Side-chain swaps in a minibinder against an alpha/beta hydrolase

The target is an alpha/beta hydrolase from Streptosporangiales.

Target sequence: MTPGTVVLLHSPHGAADGWGDLPEMLRSYGLDVIAPDVPDAAGPRYVARASLVIAATDPSVPLVLVGHGAAGPLLPAVALAQRAAHRGVGGYVFVDADLPRPRRGHEHDHEEGHGEPPAPVPADWPDAPCGYLWTHADRTAGSAERERSVREARLRGWTVVEHEPPAAAAQSLSELIATL

Starting binder sequence: SSEEDELRRIIVEVEGREFLVYYDKEEKRVKFEFADGFSIPLEDYRKIHKKYGGKRSIKKVLESIAKGLAFLKLAQ

Predicted complex (target, then binder):
């Protein structure tokens, strides 16, 4: 697909500068990109502040929401906020990310690892094409967790791209967005 | 001010439910009544709005955010 705007959502408790040159590289490929900087927030507060930035930029639709790490489970909630504001979301990309879990409205049975309440995931999510980009960049402690997320993405029927150095992750991401 | 008057009471409807956002003049904060104490200093909002080049009125942007946050509240 050809997005109106690519929205780069960094991990909660991270920052937008963690994307490095990725936003400018995507722009060099002709994509319109915003990378909201949302420091010091997680869960619903992250979604609220990211939505503030998105609304303030008045982006062209449809949006492609790109989530890194722990932002992955928040993408459905961000998309809900955008659709409530009449901005279409045309795709999701998960970059080295955890995956949202729809229909399991009782994840409270097992999900008490942090102080923020989990963001809601609609039972009918996903409402647009999804892809997964695995860059292997986050290898210190999460390798098995990432492999499980990648396997889950494949089981869900998503396009999965493994980025291997030295290829630029931005090129892999751009190509994945084009296939949504 | 005229902007503060526009922000005095903002009601958004989501799934048949009404949700209130309002400007607290004493605290100088926009408060989202339904969002568990979440509020934004009006000046911080203005800085973000200018930083990202927005051309829409503050009221319309706040309505957009309020609808999104209301969806999140209902989905909990």
């Amino acid at each position: 697909m050809t997005p109106g705007t690519v929205v780069l959502l960094h991990s909660p408790h991270g920052a937008a500068d963690g994307w490095g040159d990725l936003p400018e590289m995507l722009r060099s490929y002709g994509l319109d990109v915003i990378a909201p900087d949302v420091p010091d927030a997680a869960g619903p507060r992250y979604v609220a502040r990211a939505s503030l930035v998105i609304a303030a930029t008045d982006p062209s639709v449809p949006l492609v929401l790109v989530g890194h790490g722990a932002a992955g489970p928040l993408l459905p909630a961000v998309a809900l906020a955008q659709r409530a504001a009449h901005r279409g979301v045309g795709g999701y990309v998960f970059v080295d990310a955890d995956l949202p879990r729809p229909r399991r409205g009782h994840e409270h049975d097992h999900e008490e690892g942090h102080g923020e309440p989990p963001a809601p995931v609609p039972a009918d999510w996903p409402d647009a094409p999804c892809g997964y980009l695995w860059t292997h960049a986050d290898r210190t402690a999460g390798s098995a967790e990432r492999e499980r997320s990648v396997r889950e993405a494949r089981l869900r029927g998503w396009t999965v791209v493994e980025h291997e150095p030295p290829a630029a992750a931005a090129q892999s991401l751009s190509e994945l967005i084009a296939t949504l | 001010s005229s902007e503060e008057d526009e922000l005095r009471r903002i009601i958004v409807e989501v799934e048949g439910r009404e949700f209130l956002v309002y400007y607290d003049k004493e605290e100088k904060r926009v408060k989202f009544e339904f969002a568990d104490g979440f509020s934004i200093p009006l000046e911080d909002y203005r800085k973000i709005h200018k930083k990202y080049g927005g051309k829409r009125s503050i009221k319309k942007v706040l309505e957009s955010i309020a609808k999104g946050l209301a969806f999140l509240k209902l989905a909990q």

All structures and effects of sequence changes described here are computed predictions, not measurements.

Round 1. The swap Y52H puts histidine in helix 2 of the starting binder, which serves as the template, or best design so far. This template has no reliable pose, so its Tyr52 has no assignable contacts. Predicted binding is essentially unchanged, the pose remains uncertain, and the swap is set aside.

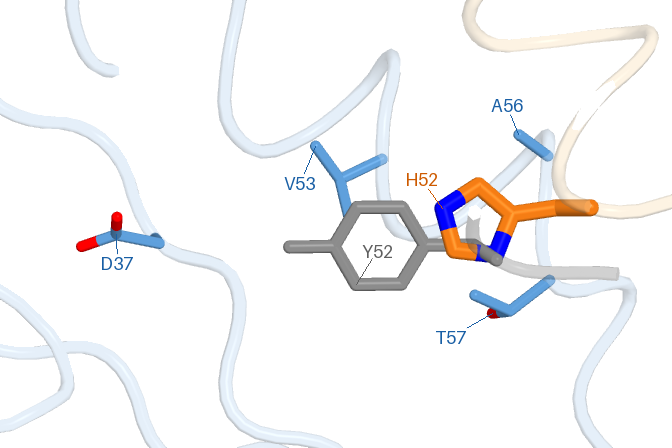
Y52H, with the old side chain in gray, the new one in orange, and target Asp37, Val53, Ala56 and Thr57 in blue. Each close-up shows one of several predicted models, with close polar atoms joined by dashes; some don't hold up in repeat predictions, and the text doesn't count them.

Round 2. Q76D makes the binder's last side chain acidic, replacing a glutamine whose partners are unknown. The prediction for binding hardly moves. The variant also lacks a dependable pose, and Gln76 stays.

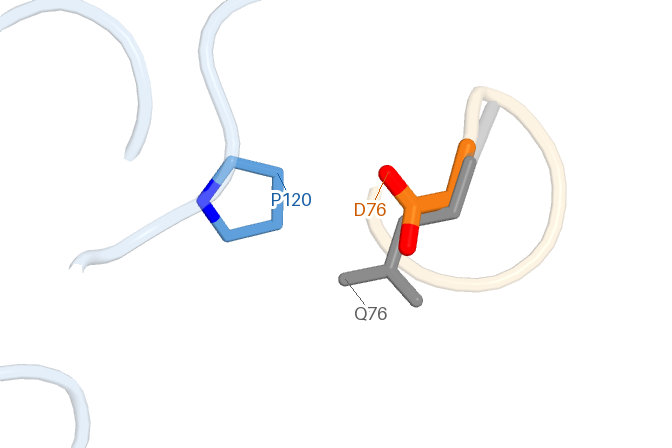
Q76D beside target Pro120, with the old binder laid onto the new pose.

Round 3. I48W places a large aromatic ring in helix 2, where the template's Ile48 has no established contacts. Binding is expected to stay about the same. The extra hydrophobic surface does not settle the binder's position, and the template stands.

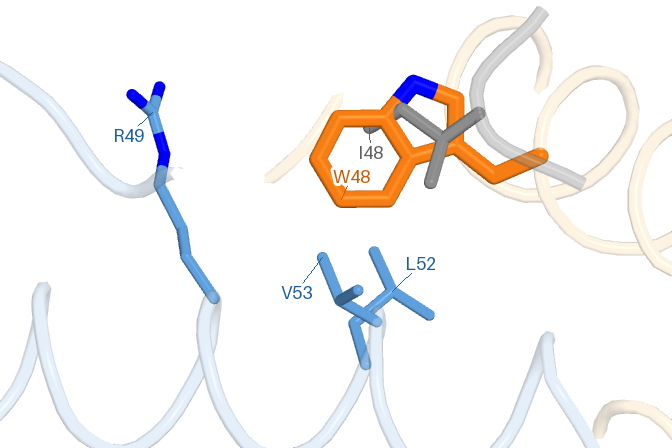
I48W with target Arg49, Leu52 and Val53.

Round 4. S64R exchanges a small helix 3 serine, its contacts also undefined, for a long, positive arginine. The swap is predicted to weaken binding and is dropped. With neither design reliably placed, contacts cannot explain why.

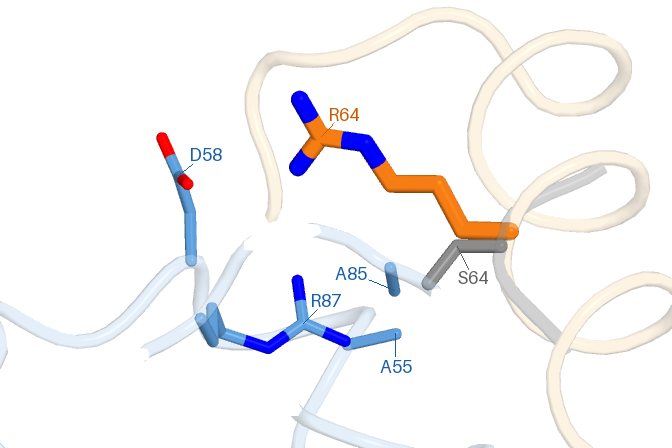
S64R with target Ala55, Asp58, Ala85 and Arg87.

Round 5. Y52K trades the helix 2 tyrosine, still without known partners, for a flexible lysine. Modelled binding holds roughly level and the pose stays unresolved, so the template keeps Tyr52.

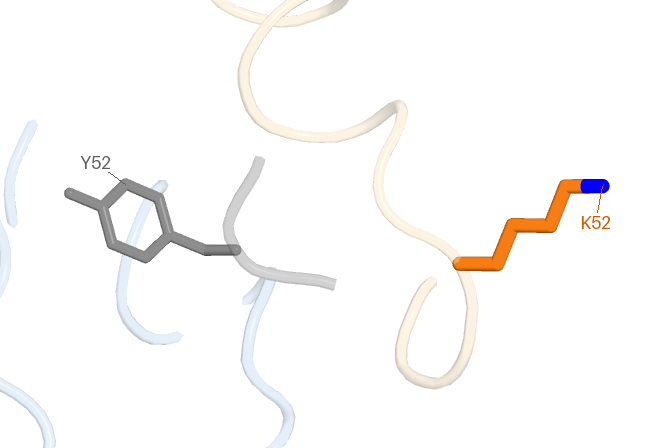
Y52K, with the old binder laid onto the new pose and no target residue close enough to draw.

Round 6. R56L substitutes leucine for a binder loop arginine whose contacts cannot be assigned. This is predicted to strengthen binding greatly, and the variant becomes the template. A definite pose emerges, with Leu56 grazing target Ala85 and Arg87. Such light contact suggests that the gain owes more to removing a positive charge near Arg87 than to new packing.

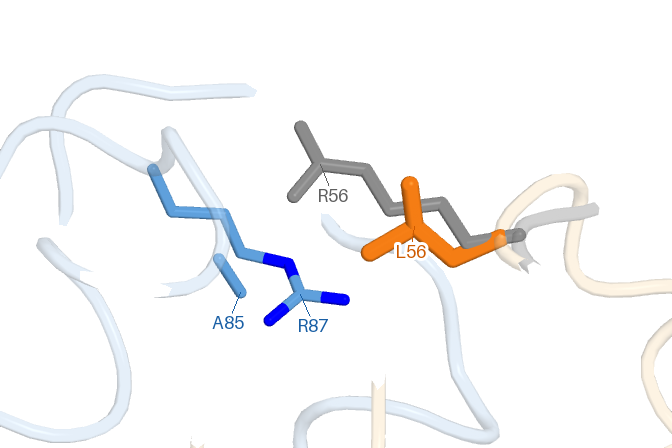
R56L beside target Ala85 and Arg87, with the old binder laid onto the new pose.

Round 7. Q76V replaces the terminal glutamine, which now brushes target Arg103. Predicted binding weakens, and Gln76 is retained. Val76 only skims target Pro120, while binder Tyr52 loses target Ala56 and binder Phe71 loses target Ala77 and Val121. The cost probably lies in this disturbed packing elsewhere.

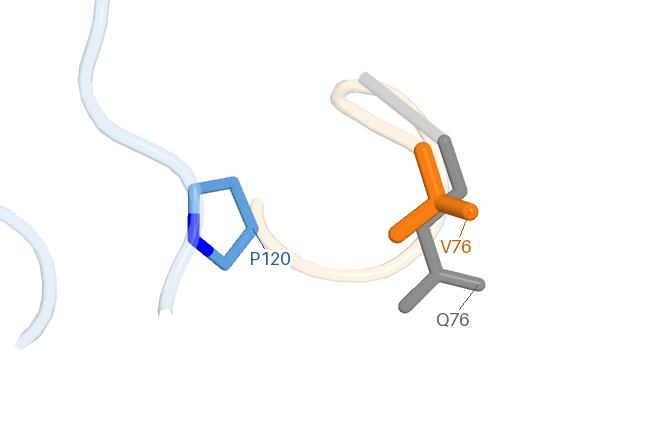
Q76V beside target Pro120, with the old binder laid onto the new pose.

Round 8. F38W enlarges a binder loop ring that rests against target Arg45 and Ala48. The swap is expected to weaken binding and is discarded. Tryptophan keeps both partners, but binder Phe71 parts from target Ala77, so the larger ring may shift the binder without gaining anything.

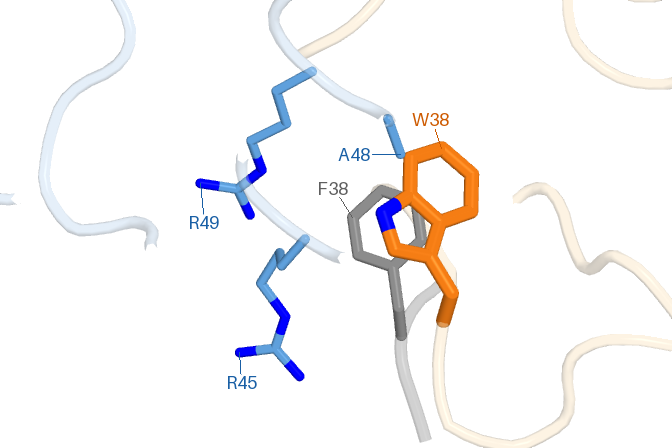
F38W with target Arg45, Ala48 and Arg49.

Round 9. L56K puts lysine where the template's leucine lightly meets target Ala85 and Arg87. Binding is predicted to weaken, so Leu56 stays. The variant has no reliable pose, just as with arginine here, which supports the inference that positive charge is unwelcome near Arg87.

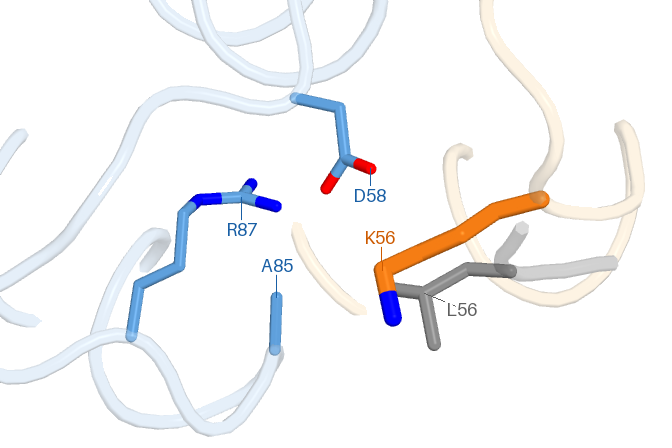
L56K with target Asp58, Ala85 and Arg87.

Round 10. L72F alters a helix 3 leucine nestled against target Pro44, Val47 and Ala77. The prediction is for weaker binding, and the template is unchanged. Phenylalanine keeps Pro44 and reaches target Pro120 but gives up Val47 and Ala77. A flat, rigid ring seems to fit this nonpolar patch less well than a branched chain.

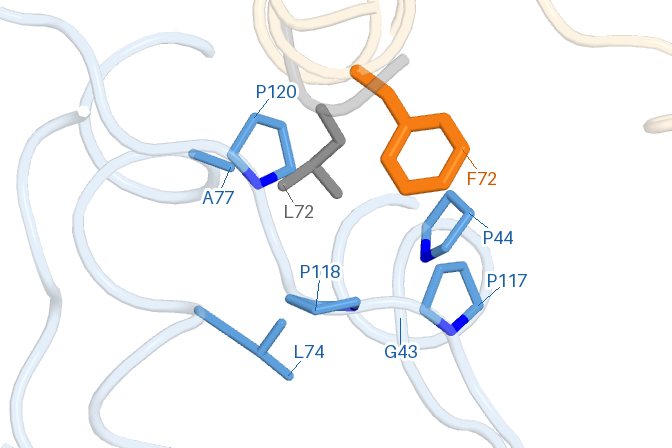
L72F with target residues including Pro44, Ala77 and Pro120.

Round 11. I48T introduces a smaller, polar residue where the helix 2 isoleucine now leans on target Leu52. It is predicted to weaken binding and is not kept. Thr48 meets target Val53 instead, and probably buries less hydrophobic surface.

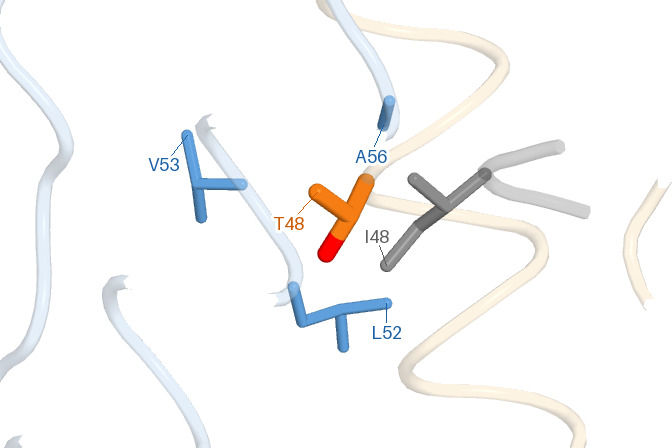
I48T with target Leu52, Val53 and Ala56.

Round 12. S64L adds nonpolar bulk in helix 3, where serine now lies against target Ala84 and Ala85. Computed binding weakens, so serine remains. Leucine touches only Ala85, and binder Phe71 loses target Val121. Together with the arginine result, this suggests that the position suits a small side chain.

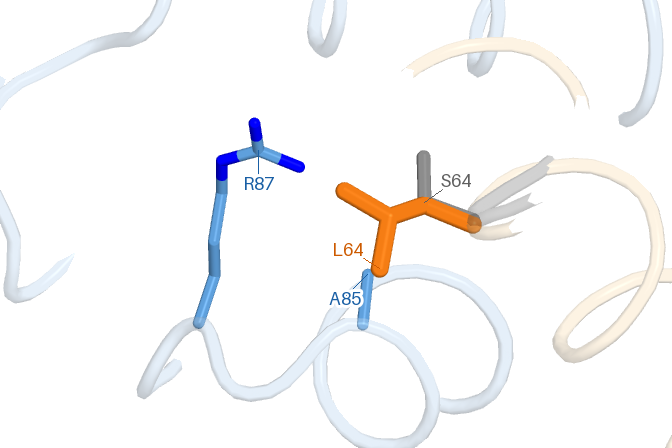
S64L beside target Ala85 and Arg87, with the old binder laid onto the new pose.

Round 13. I40R brings a charge into strand 4, replacing an isoleucine with no consistent target contact. The swap is predicted to weaken binding severely and is rejected. The pose becomes uncertain. No direct contact of Ile40 explains this, though the hydrophobic side chain may support the binder's own fold.

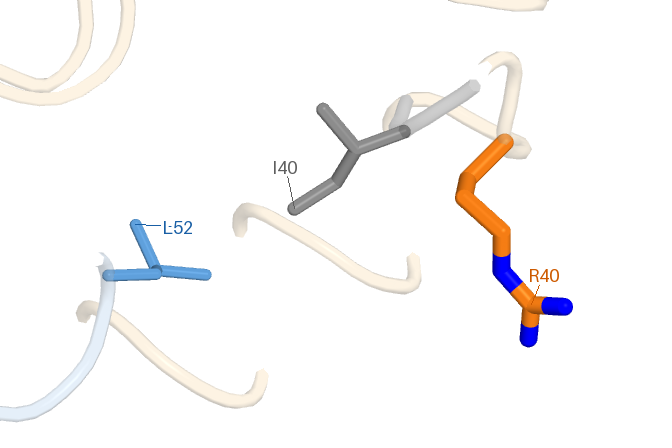
I40R beside target Leu52.

Round 14. D36I turns a binder loop aspartate, which makes no lasting contact with the target, into isoleucine. Predicted binding falls sharply, and Asp36 stays. The variant cannot be placed with confidence. Contacts offer no explanation, but aspartate often stabilizes turns that accommodate isoleucine poorly.

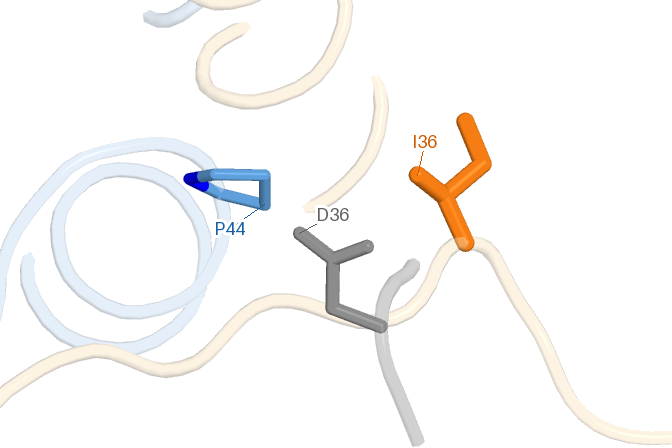
D36I beside target Pro44, with the variant laid onto the earlier design's pose.

Round 15. F71K puts lysine in place of a helix 3 ring that covers target Ala77, Leu80, Pro120, Val121 and Pro122. The swap is predicted to strengthen binding markedly and enters the template. Lys71 lies against target Leu80 and Ala84, presumably through its hydrocarbon stem. Binder Leu56 gains target Asp58, binder Val61 gains target Ala56, and binder Ser64 forms a hydrogen bond to target Arg87. Meanwhile binder Phe38, Tyr52 and Ile65 release target Arg45, Ala56 and Ala48, respectively. Despite its broad contacts, the ring may have held the binder in a less favorable seat.

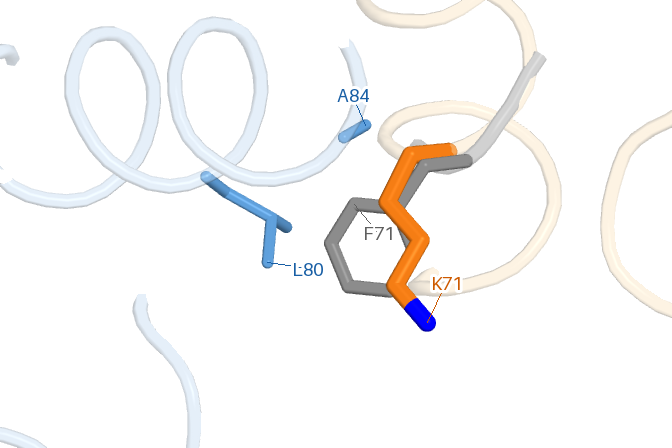
F71K beside target Leu80 and Ala84, with the old binder laid onto the new pose.

Round 16. F38M substitutes a flexible chain for the loop ring, which now touches target Ala48 and Arg49. Weaker binding is predicted, and Phe38 is retained. Methionine moves to target Pro44 and Arg45, and binder Val61 loses target Ala56. Since tryptophan also fares worse, phenylalanine's particular size and shape appear to matter.

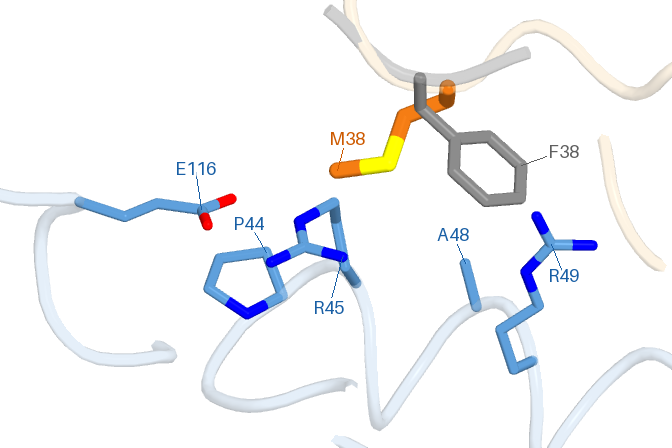
F38M with target residues including Pro44, Arg45, Ala48 and Arg49.

Round 17. L72H sets a polar ring where the template's leucine contacts target Val47, Ala77, Leu80 and Pro120. This is predicted to weaken binding drastically, so Leu72 stays. No dependable pose remains. Histidine probably combines the awkward shape of phenylalanine with polarity that these nonpolar partners cannot satisfy.

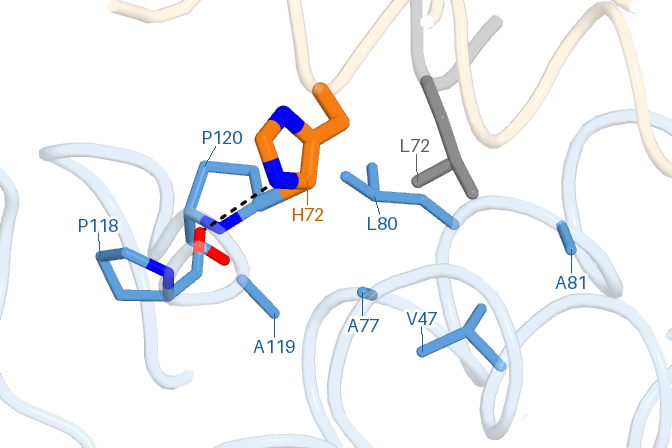
L72H with target residues including Val47, Ala77, Leu80 and Pro120.

Round 18. I65T shortens a helix 3 side chain that presses on target Leu52 and gives it a hydroxyl group. Binding is predicted to strengthen substantially, and the swap is kept. Thr65 still touches Leu52, while binder Leu72 gains target Ala81 and binder Ile48 leaves Leu52. The smaller residue may let helix 3 settle more closely against the target.

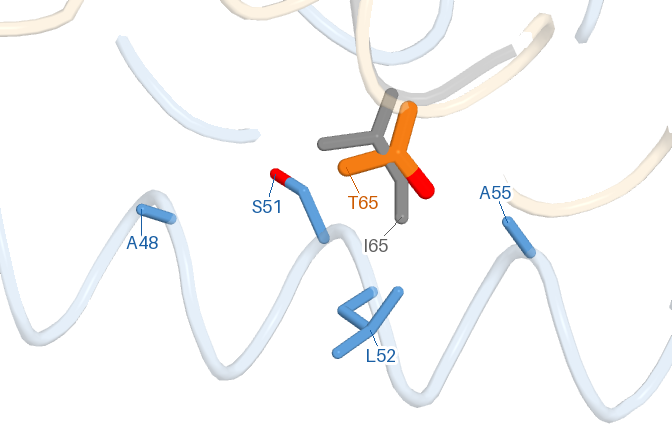
I65T with target Ala48, Ser51, Leu52 and Ala55.

The best design of the series carries R56L, I65T and F71K. Its interface is confidently modelled, and it is predicted to bind far more strongly than the start.

Final binder sequence: SSEEDELRRIIVEVEGREFLVYYDKEEKRVKFEFADGFSIPLEDYRKIHKKYGGKLSIKKVLESTAKGLAKLKLAQ

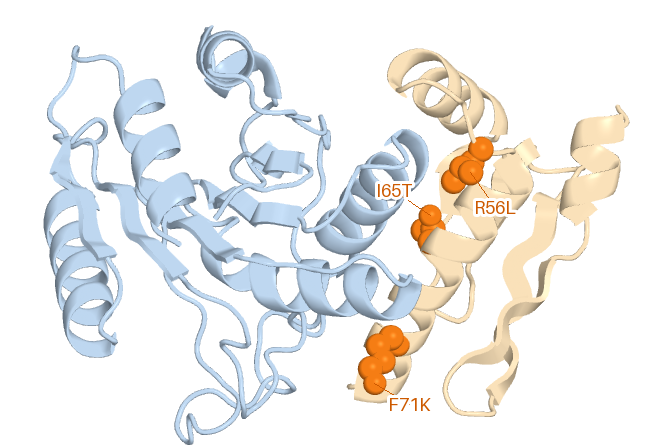
The final complex, with the target in pale blue, the binder in pale orange, and side chains that differ from the start as orange spheres.

Against this target, the predictions favor a largely nonpolar interface with carefully sized side chains. In binder helix 3, they favor leucine at 72 against target Ala77, Leu80, Ala81 and Pro120, and lysine over phenylalanine at 71. Small polar residues suit positions 64 and 65, with serine bonding to target Arg87 and threonine touching target Leu52. Binder Val61, Leu69 and Ala75 complete this face but are untested.

Elsewhere, the predictions favor uncharged leucine at 56, phenylalanine at 38, and isoleucine at 40 and 48. The last three, with binder Tyr45 and Tyr52, cover the target helix from Ala48 to Thr57. They argue against positive charge at 40 or 56, bulk at 64, phenylalanine or histidine at 72, and branched hydrophobic replacements for binder Asp36 or Gln76.